Minibinder design against a SpoU-type methyltransferase domain

The target is a tRNA/rRNA methyltransferase SpoU type domain-containing protein from Alphaproteobacteria, possibly just one domain of it. The site comprises a beta strand and the neighbouring loops and helices.

Target sequence: MKNLKQTFQKYNIPQNAIGIYGQHPCKSALLNTNRNFFLLCTTKHKIDYWKQFLSLQNINLKIALFEPSELDIITSSNNHQNIVLYVSKIYRKSLIEYLRNINQPNQKIVILDQLTDPQNVGSIIRSAFAFNFDAVCLLRNNSPTETPALIKASAGEIENINIIELGNLVQEIKLLKKK

Starting binder: RRRRRRRRFTIIVVDITPNGDVYYRVFTFDPDTGEVTVKGTSDGDVAPPDFAFVRALLRDLRAR

The predicted pose of the binder on its target:
């Protein structure tokens, strides 16, 4: 039975990579060009589907075959839908970087402070995308790290919205007010 | 009933208009009681379109 350590060694996956699971989160991540893709793990009955999806997206990515029970162990979940995707974490822009690169003056931004539960942060990200927000801001010191649980709670929408990392809330709000 | 009291958290909704004006609302949520406090708009705005977003979000958080 394959395990996580053996898989990381065999495919030279960086230790800081994350394993996204679930069909919709993985499809969303594969469309995000700001991630590096390391390995797609799937089962015998799903491999042809994922080969076709990667081909249509012009993505060159190795596929590894796993048994469903091996995916249960790797994800600690029975809810992986026979897919695990190993990718880099999303780069979190600074507010200054974000504002310099916008091509429109109107912005809808939500800022989260003191929110540490990854389920709640993921849910907010999902809702922010659904309500056409341009960005979600997270504070460096009191927000969760990017984990598979956070990504799944966002229903893949973390891939489709700008994530901004703020240092000091008061100073960053002053920056917004000053233009 | 011995659970550690969770911190209140804050959601700030910021709307930057095409003219560059900045409007914001500050929502403070108590995860233990489900209570919401609304503070700090830049002017006496009517309910912004994003109030539905905060309402939907708070409904999800309270159900957890």
């Amino acid at each position: 039975m394959k395990n996580l350590k053996q898989t990381f060694q065999k495919y030279n996956i960086p230790q800081n990579a994350i394993g996204i699971y679930g069909q919709h989160p993985c499809k969303s991540a594969l469309l995000n060009t700001n991630r590096n893709f390391f390995l797609l793990c799937t089962t015998k009955h799903k491999i042809d589907y994922w080969k076709q999806f990667l081909s249509l997206q012009n993505i060159n990515l190795k596929i590894a075959l796993f048994e469903p029970s091996e995916l249960d162990i790797i994800t600690s979940s029975n809810n992986h839908q026979n897919i695990v995707l190993y990718v880099s974490k999303i780069y979190r822009k600074s507010l200054i970087e974000y504002l310099r690169n916008i091509n429109q003056p109107n912005q809808k931004i939500v800022i989260l402070d003191q929110l540490t539960d990854p389920q709640n942060v993921g849910s907010i990200i999902r809702s922010a995308f659904a309500f056409n927000f341009d960005a979600v801001c997270l504070l460096r010191n009191n927000s969760p790290t990017e984990t598979p649980a956070l990504i799944k709670a966002s229903a893949g929408e973390i891939e489709n919205i700008n994530i901004i990392e703020l240092g000091n809330l008061v100073q960053e709000i002053k920056l917004l007010k000053k233009k | 009933r011995r659970r550690r009291r969770r911190r209140r958290f804050t959601i700030i909704v910021v709307d930057i208009t095409p003219n560059g004006d900045v409007y914001y609302r500050v929502f403070t949520f108590d995860p233990d009681t489900g209570e919401v406090t609304v503070k700090g708009t830049s002017d006496g705005d009517v309910a912004p379109p994003d109030f539905a977003f905060v309402r939907a979000l708070l409904r999800d958080l309270r159900a957890r």

Every structure and binding verdict here comes from computation, not experiment. The binder runs from residue 1 to 64, and all higher numbers belong to the target. The binder's first strand pairs with target Q107 to D113, while its helix lies along target N120 to F131. Each variant is made from the best design so far, the incumbent, and compared with it.

The first variant is V14->I + L57->V. V14 pairs with the backbone of target I109 and touches L176, while L57 rests on I124. In this model, the variant appears to bind better, and it becomes the incumbent. I14 keeps the pairing and meets I109 and I111, V57 stays on I124, and binder D60 gains a hydrogen bond to S123. Isoleucine may fill the hydrophobic space more fully, though neither replacement is isolated.

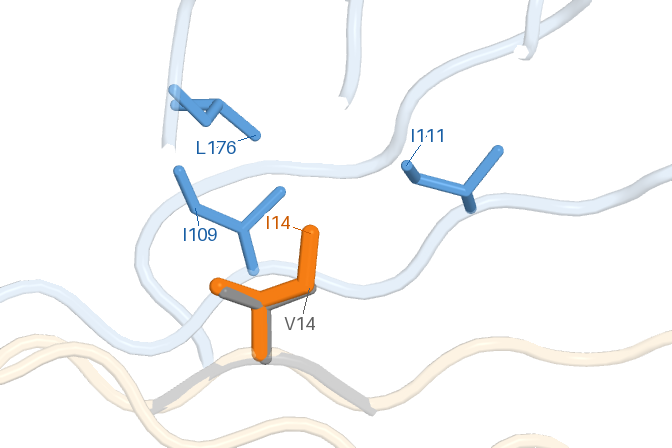
V14->I beside target I109, I111 and L176, with the old side chain gray, the new one orange and target residues blue. Only one of the repeated predictions is pictured each time, with dashes for its possible hydrogen bonds; some don't hold up in repeat predictions, and the text doesn't count them.

In I16->R + Y24->D, the old residues lie against target Q107 and K177 respectively. Neither variant nor incumbent is predicted to bind better, so the incumbent stays. R16 adds a hydrogen bond to the K178 backbone, and D24 forms a salt bridge with K177. These polar contacts may only repay the cost of shedding water.

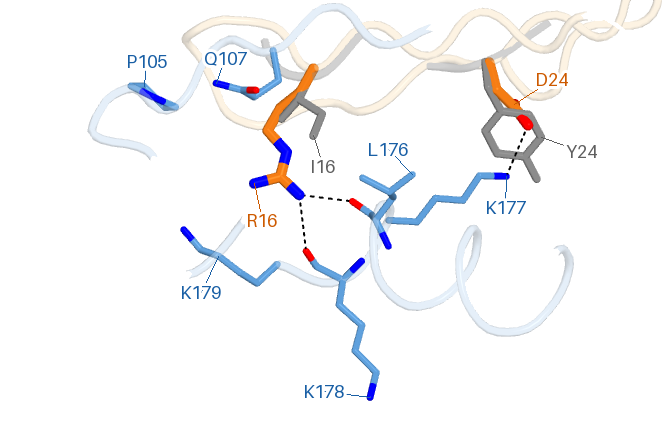
I16->R + Y24->D near target Q107, K177 and K178.

R6->D + I16->R + T17->V alters a loop residue with no steady contact, the partner of target Q107, and a threonine grazing P105 and N106. The prediction flags it as probably far looser than the incumbent. R16 lies against P105 and Q107, while D6 and V17 behave like their predecessors, so the contacts do not explain the drop.

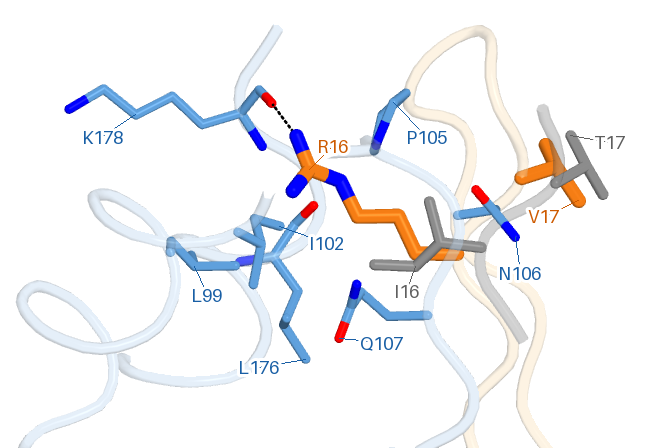
I16->R + T17->V near target P105, N106 and Q107.

In V13->Y + D15->E + A56->I, V13 starts on target F133, D15 brushes Q107 and K108, and A56 sits on F131. Per the model, affinity probably falls sharply. Y13 and I56 keep the same aromatic partners, and E15 rests against K108. All three side chains grow, so crowding is plausible.

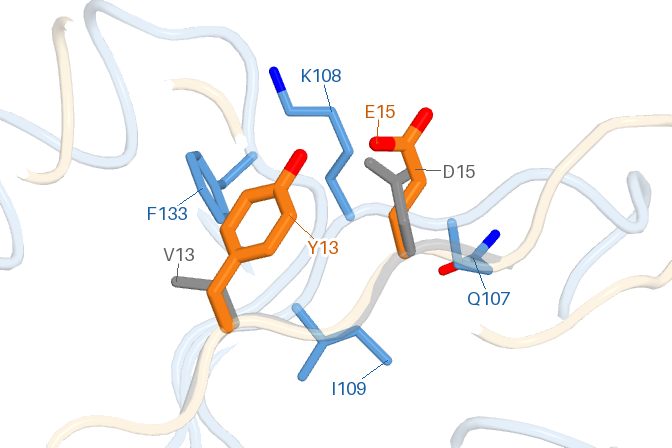
V13->Y + D15->E near target K108 and F133.

R7->K + D43->Y + F53->W replaces R7, which skims target Q114, D43, which has no steady contact, and F53, nestled among V110, S127, A128, F131 and F133. The modelled binder appears worse at binding. W53 adds I124 and a hydrogen bond to S127, but binder A56 loses F131 and Y24 loses K177. The larger ring may push other contacts apart.

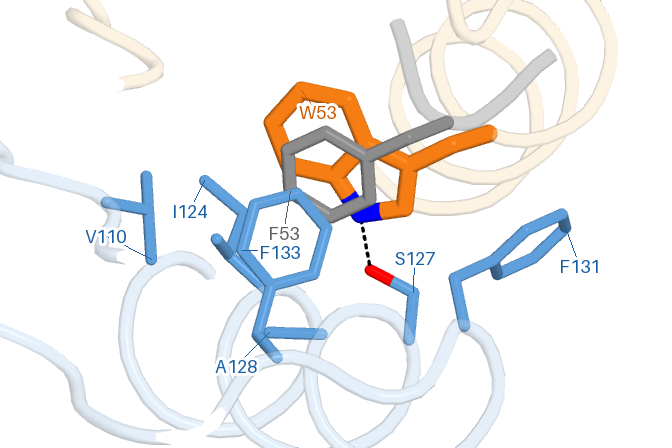
F53->W among target V110, I124, S127, A128, F131 and F133.

I11->S + F53->L changes that same phenylalanine and the isoleucine lying on target L112. Of the two designs, the incumbent is predicted to bind far better. The variant cannot be placed reliably on the target, perhaps because both strand and helix lose hydrophobic surface.

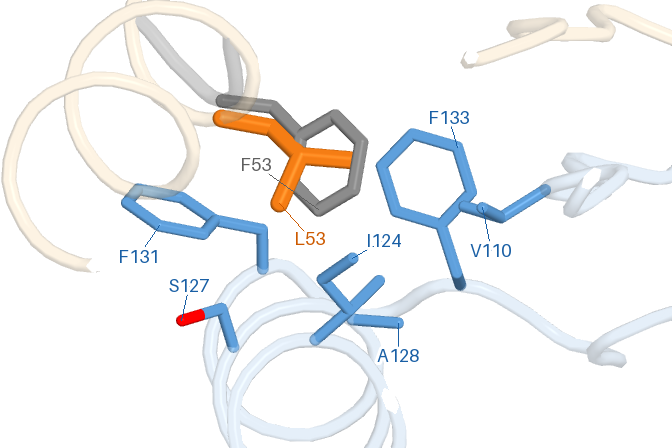
F53->L with target V110, F131 and F133.

In V13->I + P48->A, V13 touches target F133 and P48 has no lasting contact. The variant is predicted to be tighter and becomes the incumbent. I13 still meets F133, and A48 gains no partner. A modestly larger side chain may fit where tyrosine perhaps crowded, or alanine may suit the binder's helix.

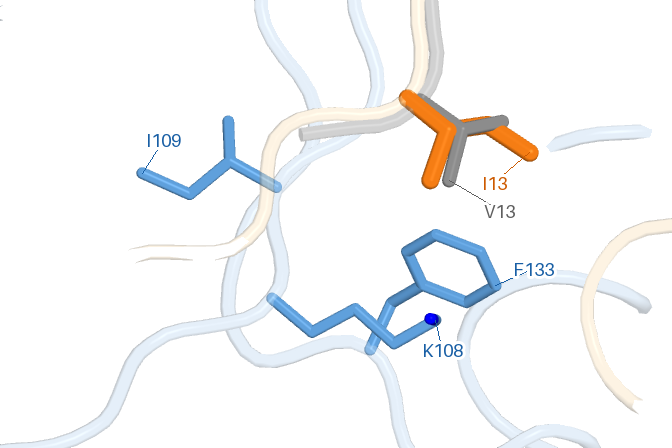
V13->I near target K108, I109 and F133.

R7->Q + A56->S changes the light contact with target Q114 and the alanine on F131. Per the model, affinity probably does not change, and the incumbent stays. Q7 hydrogen-bonds to Q114, and S56 to S127 while keeping F131. The new bonds may merely replace bonds to water.

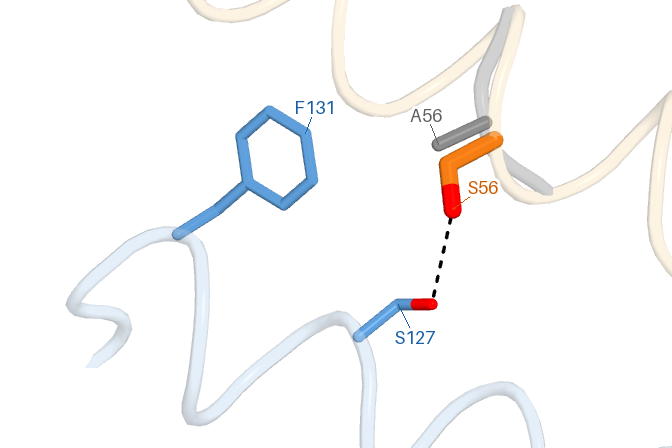
A56->S beside target S127 and F131.

In R6->D + I16->R + V26->I, only I16 has a steady target partner, Q107. In this model, the variant appears to bind better, and all three replacements carry forward. R16 keeps the strand pairing and hydrogen-bonds to the L176 backbone, while D6 and I26 make no steady contact. Binder F9 reaches I124, V22 takes over K177 from Y24, and R25 nears the like-charged K108. Earlier R16 variants brought no gain, so the benefit probably depends on the combination.

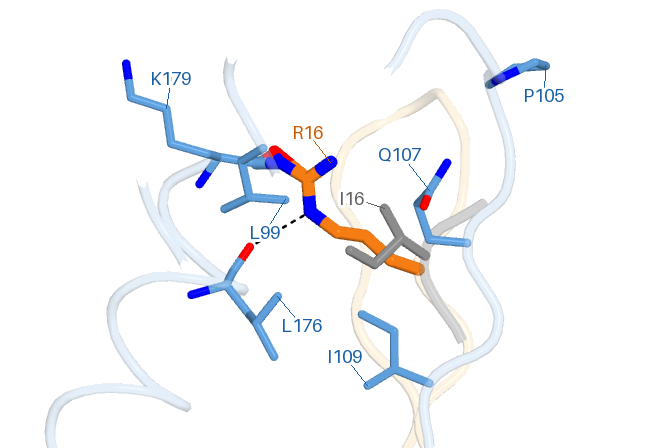
I16->R near target Q107 and L176.

V46->Y + A47->L + A56->H alters two loop residues without target partners and the alanine on F131. The better predicted binder is the incumbent. H56 keeps F131 and hydrogen-bonds to S127, but binder I11, P18 and V22 lose L112, P105 and L176 respectively. Bulk at position 56 may shift how the binder sits.

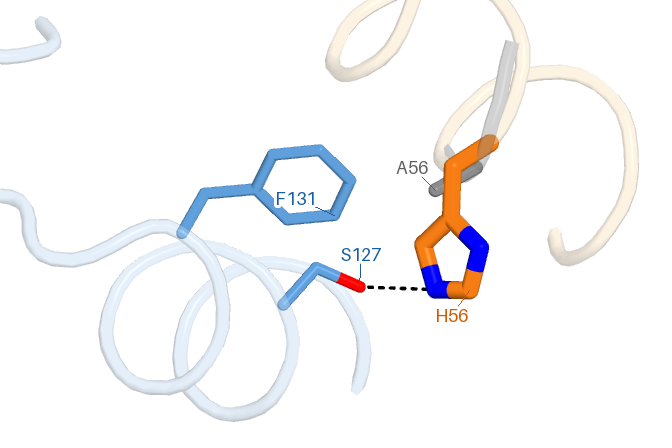
A56->H beside target S127 and F131.

T17->V + P18->A changes the end of the first strand, where T17 grazes target P105 and N106 and P18 rests on both. Computed affinity drops steeply. V17 still grazes the pair, and A18 makes a backbone hydrogen bond to N106. However, binder F9 loses I124, I11 loses L112 and R16 loses L176. Proline's rigid ring may help seat the whole strand.

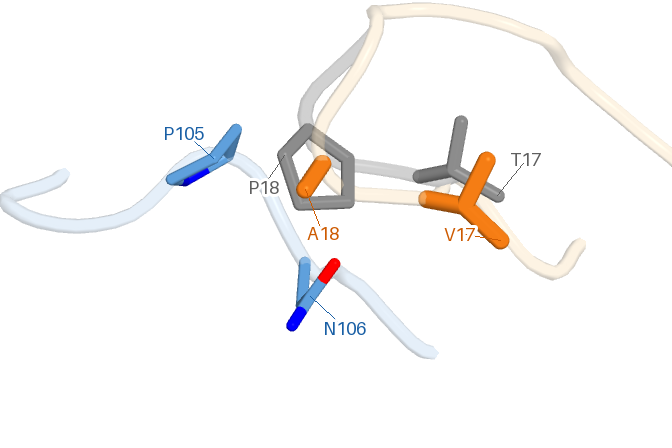
T17->V + P18->A beside target P105 and N106.

T17->V + V36->I pairs the same lightly touching threonine with a third-strand residue lacking steady contact. The model flags it as probably looser. Both positions keep their contact pattern, but binder F9 loses I124 and P18 loses P105. Every variant with V17 has fared worse, suggesting a role for the threonine hydroxyl that target contacts do not reveal.

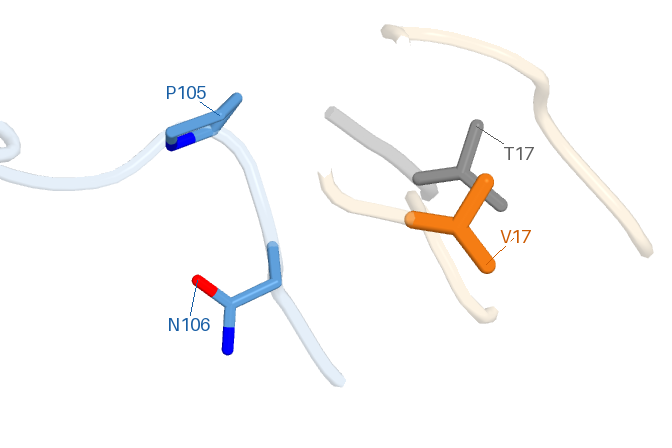
T17->V beside target P105 and N106.

P18->A + A56->H replaces the proline on target P105 and N106 and the alanine on F131. In this model, binding appears far worse. A18 and H56 again hydrogen-bond to N106 and S127, while binder F9, I11 and A52 lose I124, L112 and F131. The polar gains seem a poor trade for hydrophobic packing.

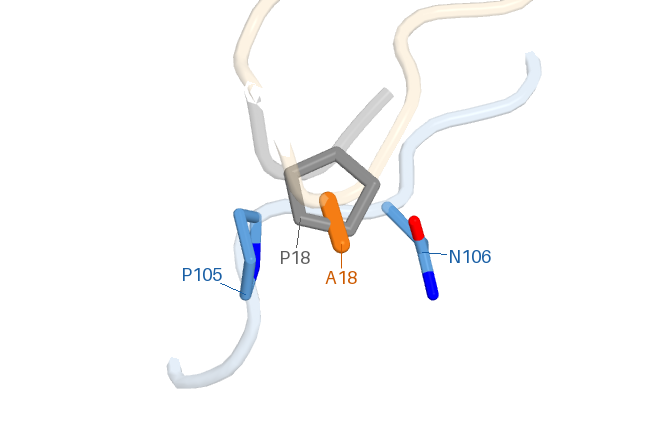
P18->A beside target P105 and N106.

In D50->N + F51->L, D50 forms a salt bridge with target K108 and F51 has no steady partner. Of the two designs, the incumbent is expected to bind better. N50 keeps only a hydrogen bond to K108, and binder D15 loses its own salt bridge there. That lysine probably prefers a negative partner, though L51 may also affect the fold.

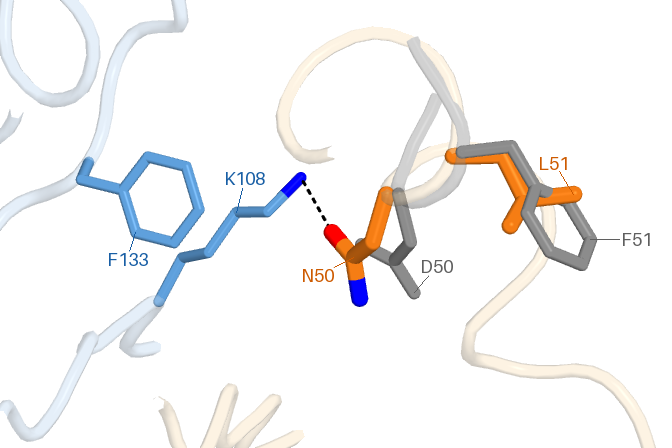
D50->N + F51->L near target K108 and F133.

R8->P + F9->M changes an arginine brushing target Q114 and a ring spanning L115 and I124. The variant is predicted to be looser. P8 still brushes Q114, but M9 reaches only L115 and binder I11 loses L112. A new salt bridge from binder R64 to D117 apparently cannot offset the lost packing.

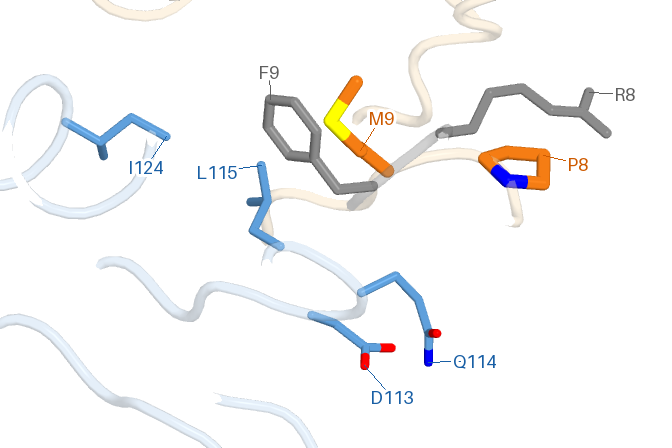
R8->P + F9->M near target Q114, L115 and I124.

In I14->V + R16->N + D60->V, I14 lies on target I111 and L176, R16 bonds to the Q107 and L176 backbones, and D60 now forms a salt bridge with R126. Per the model, affinity probably falls greatly. No reliable bound arrangement emerges, plausibly because packing, hydrogen bonding and charge pairing weaken together.

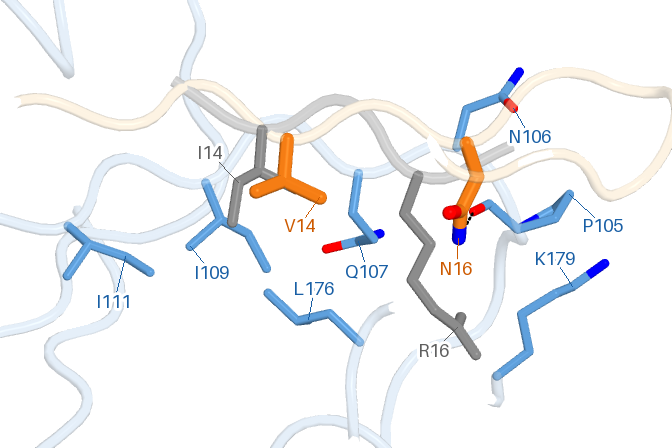
I14->V + R16->N with target Q107, I109, I111 and L176.

I14->E + F53->Q + D60->Y changes the isoleucine on target I111 and L176, the ring between V110 and F131, and the partner of R126. The prediction flags it as far looser, and its position on the target is uncertain. Burying a charge and an amide against hydrophobic surfaces is probably costly, and tyrosine cannot preserve the salt bridge.

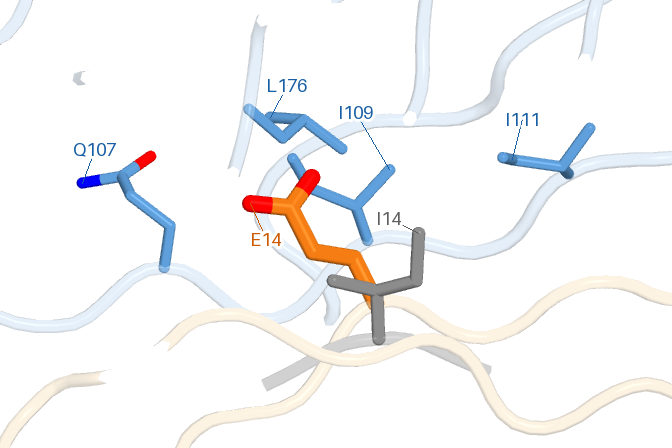
I14->E with target I109, I111 and L176, the variant laid onto the earlier design's pose.

In I12->V + R16->S, I12 pairs with target I111 and touches L169, while R16 bonds to Q107 and L176. In this model, binding appears far worse. The binder sits differently, with V12 pairing with I109 and I111 and touching V110 and F133, and S16 moving to D113 and L115. The longer side chains may help set the strand's alignment.

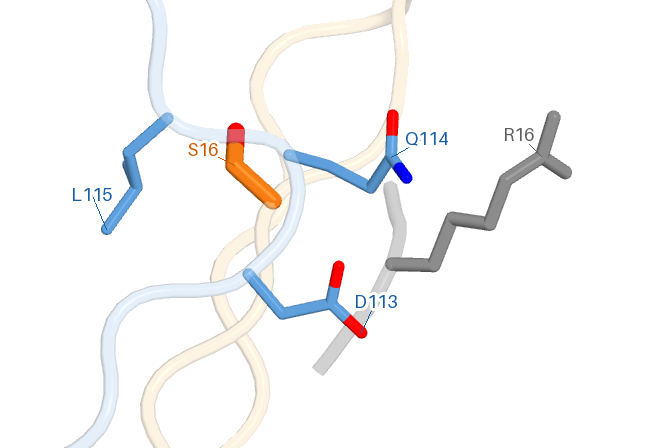
R16->S near target D113, Q114 and L115, the old binder laid onto the new pose.

The best design carries R6->D + V13->I + V14->I + I16->R + V26->I + P48->A + L57->V. Its interface is modelled with confidence, and it is predicted to bind far better than the start.

Final binder: RRRRRDRRFTIIIIDRTPNGDVYYRIFTFDPDTGEVTVKGTSDGDVAAPDFAFVRAVLRDLRAR

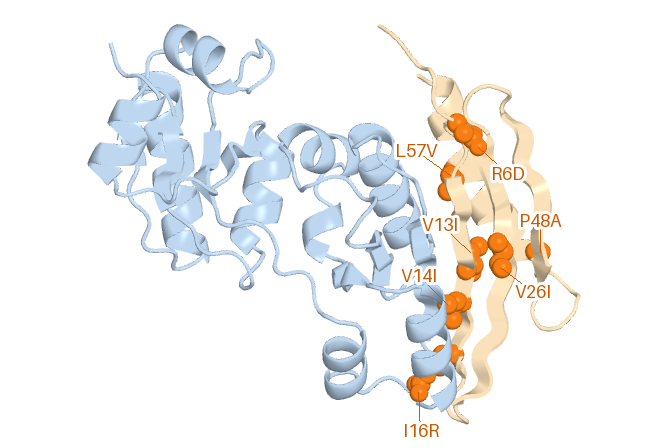
The final complex, with the target pale blue, the binder pale orange and side chains that differ from the start as orange spheres.

The predictions favor a binder strand whose positions 10, 12, 14 and 16 pair with the backbone of target D113, I111, I109 and Q107. Isoleucines at 11 to 14 cover the hydrophobic surfaces on both sides, F9 spans L115 and I124, and T17 and P18 finish the strand beside P105 and N106. Arginine suits position 16 in the final combination. On the helix, they favor phenylalanine at 53, a small residue at 56, an aliphatic one at 57, and acids at 50 and 60 facing K108 and R126, with D15 also meeting K108.

They disfavor bulk at 13 or 56, polar replacements at 11, 14 or 53, valine at 17, and hydrogen bonds gained at the expense of packing. Since every variant combines replacements, these preferences for single positions remain inferences.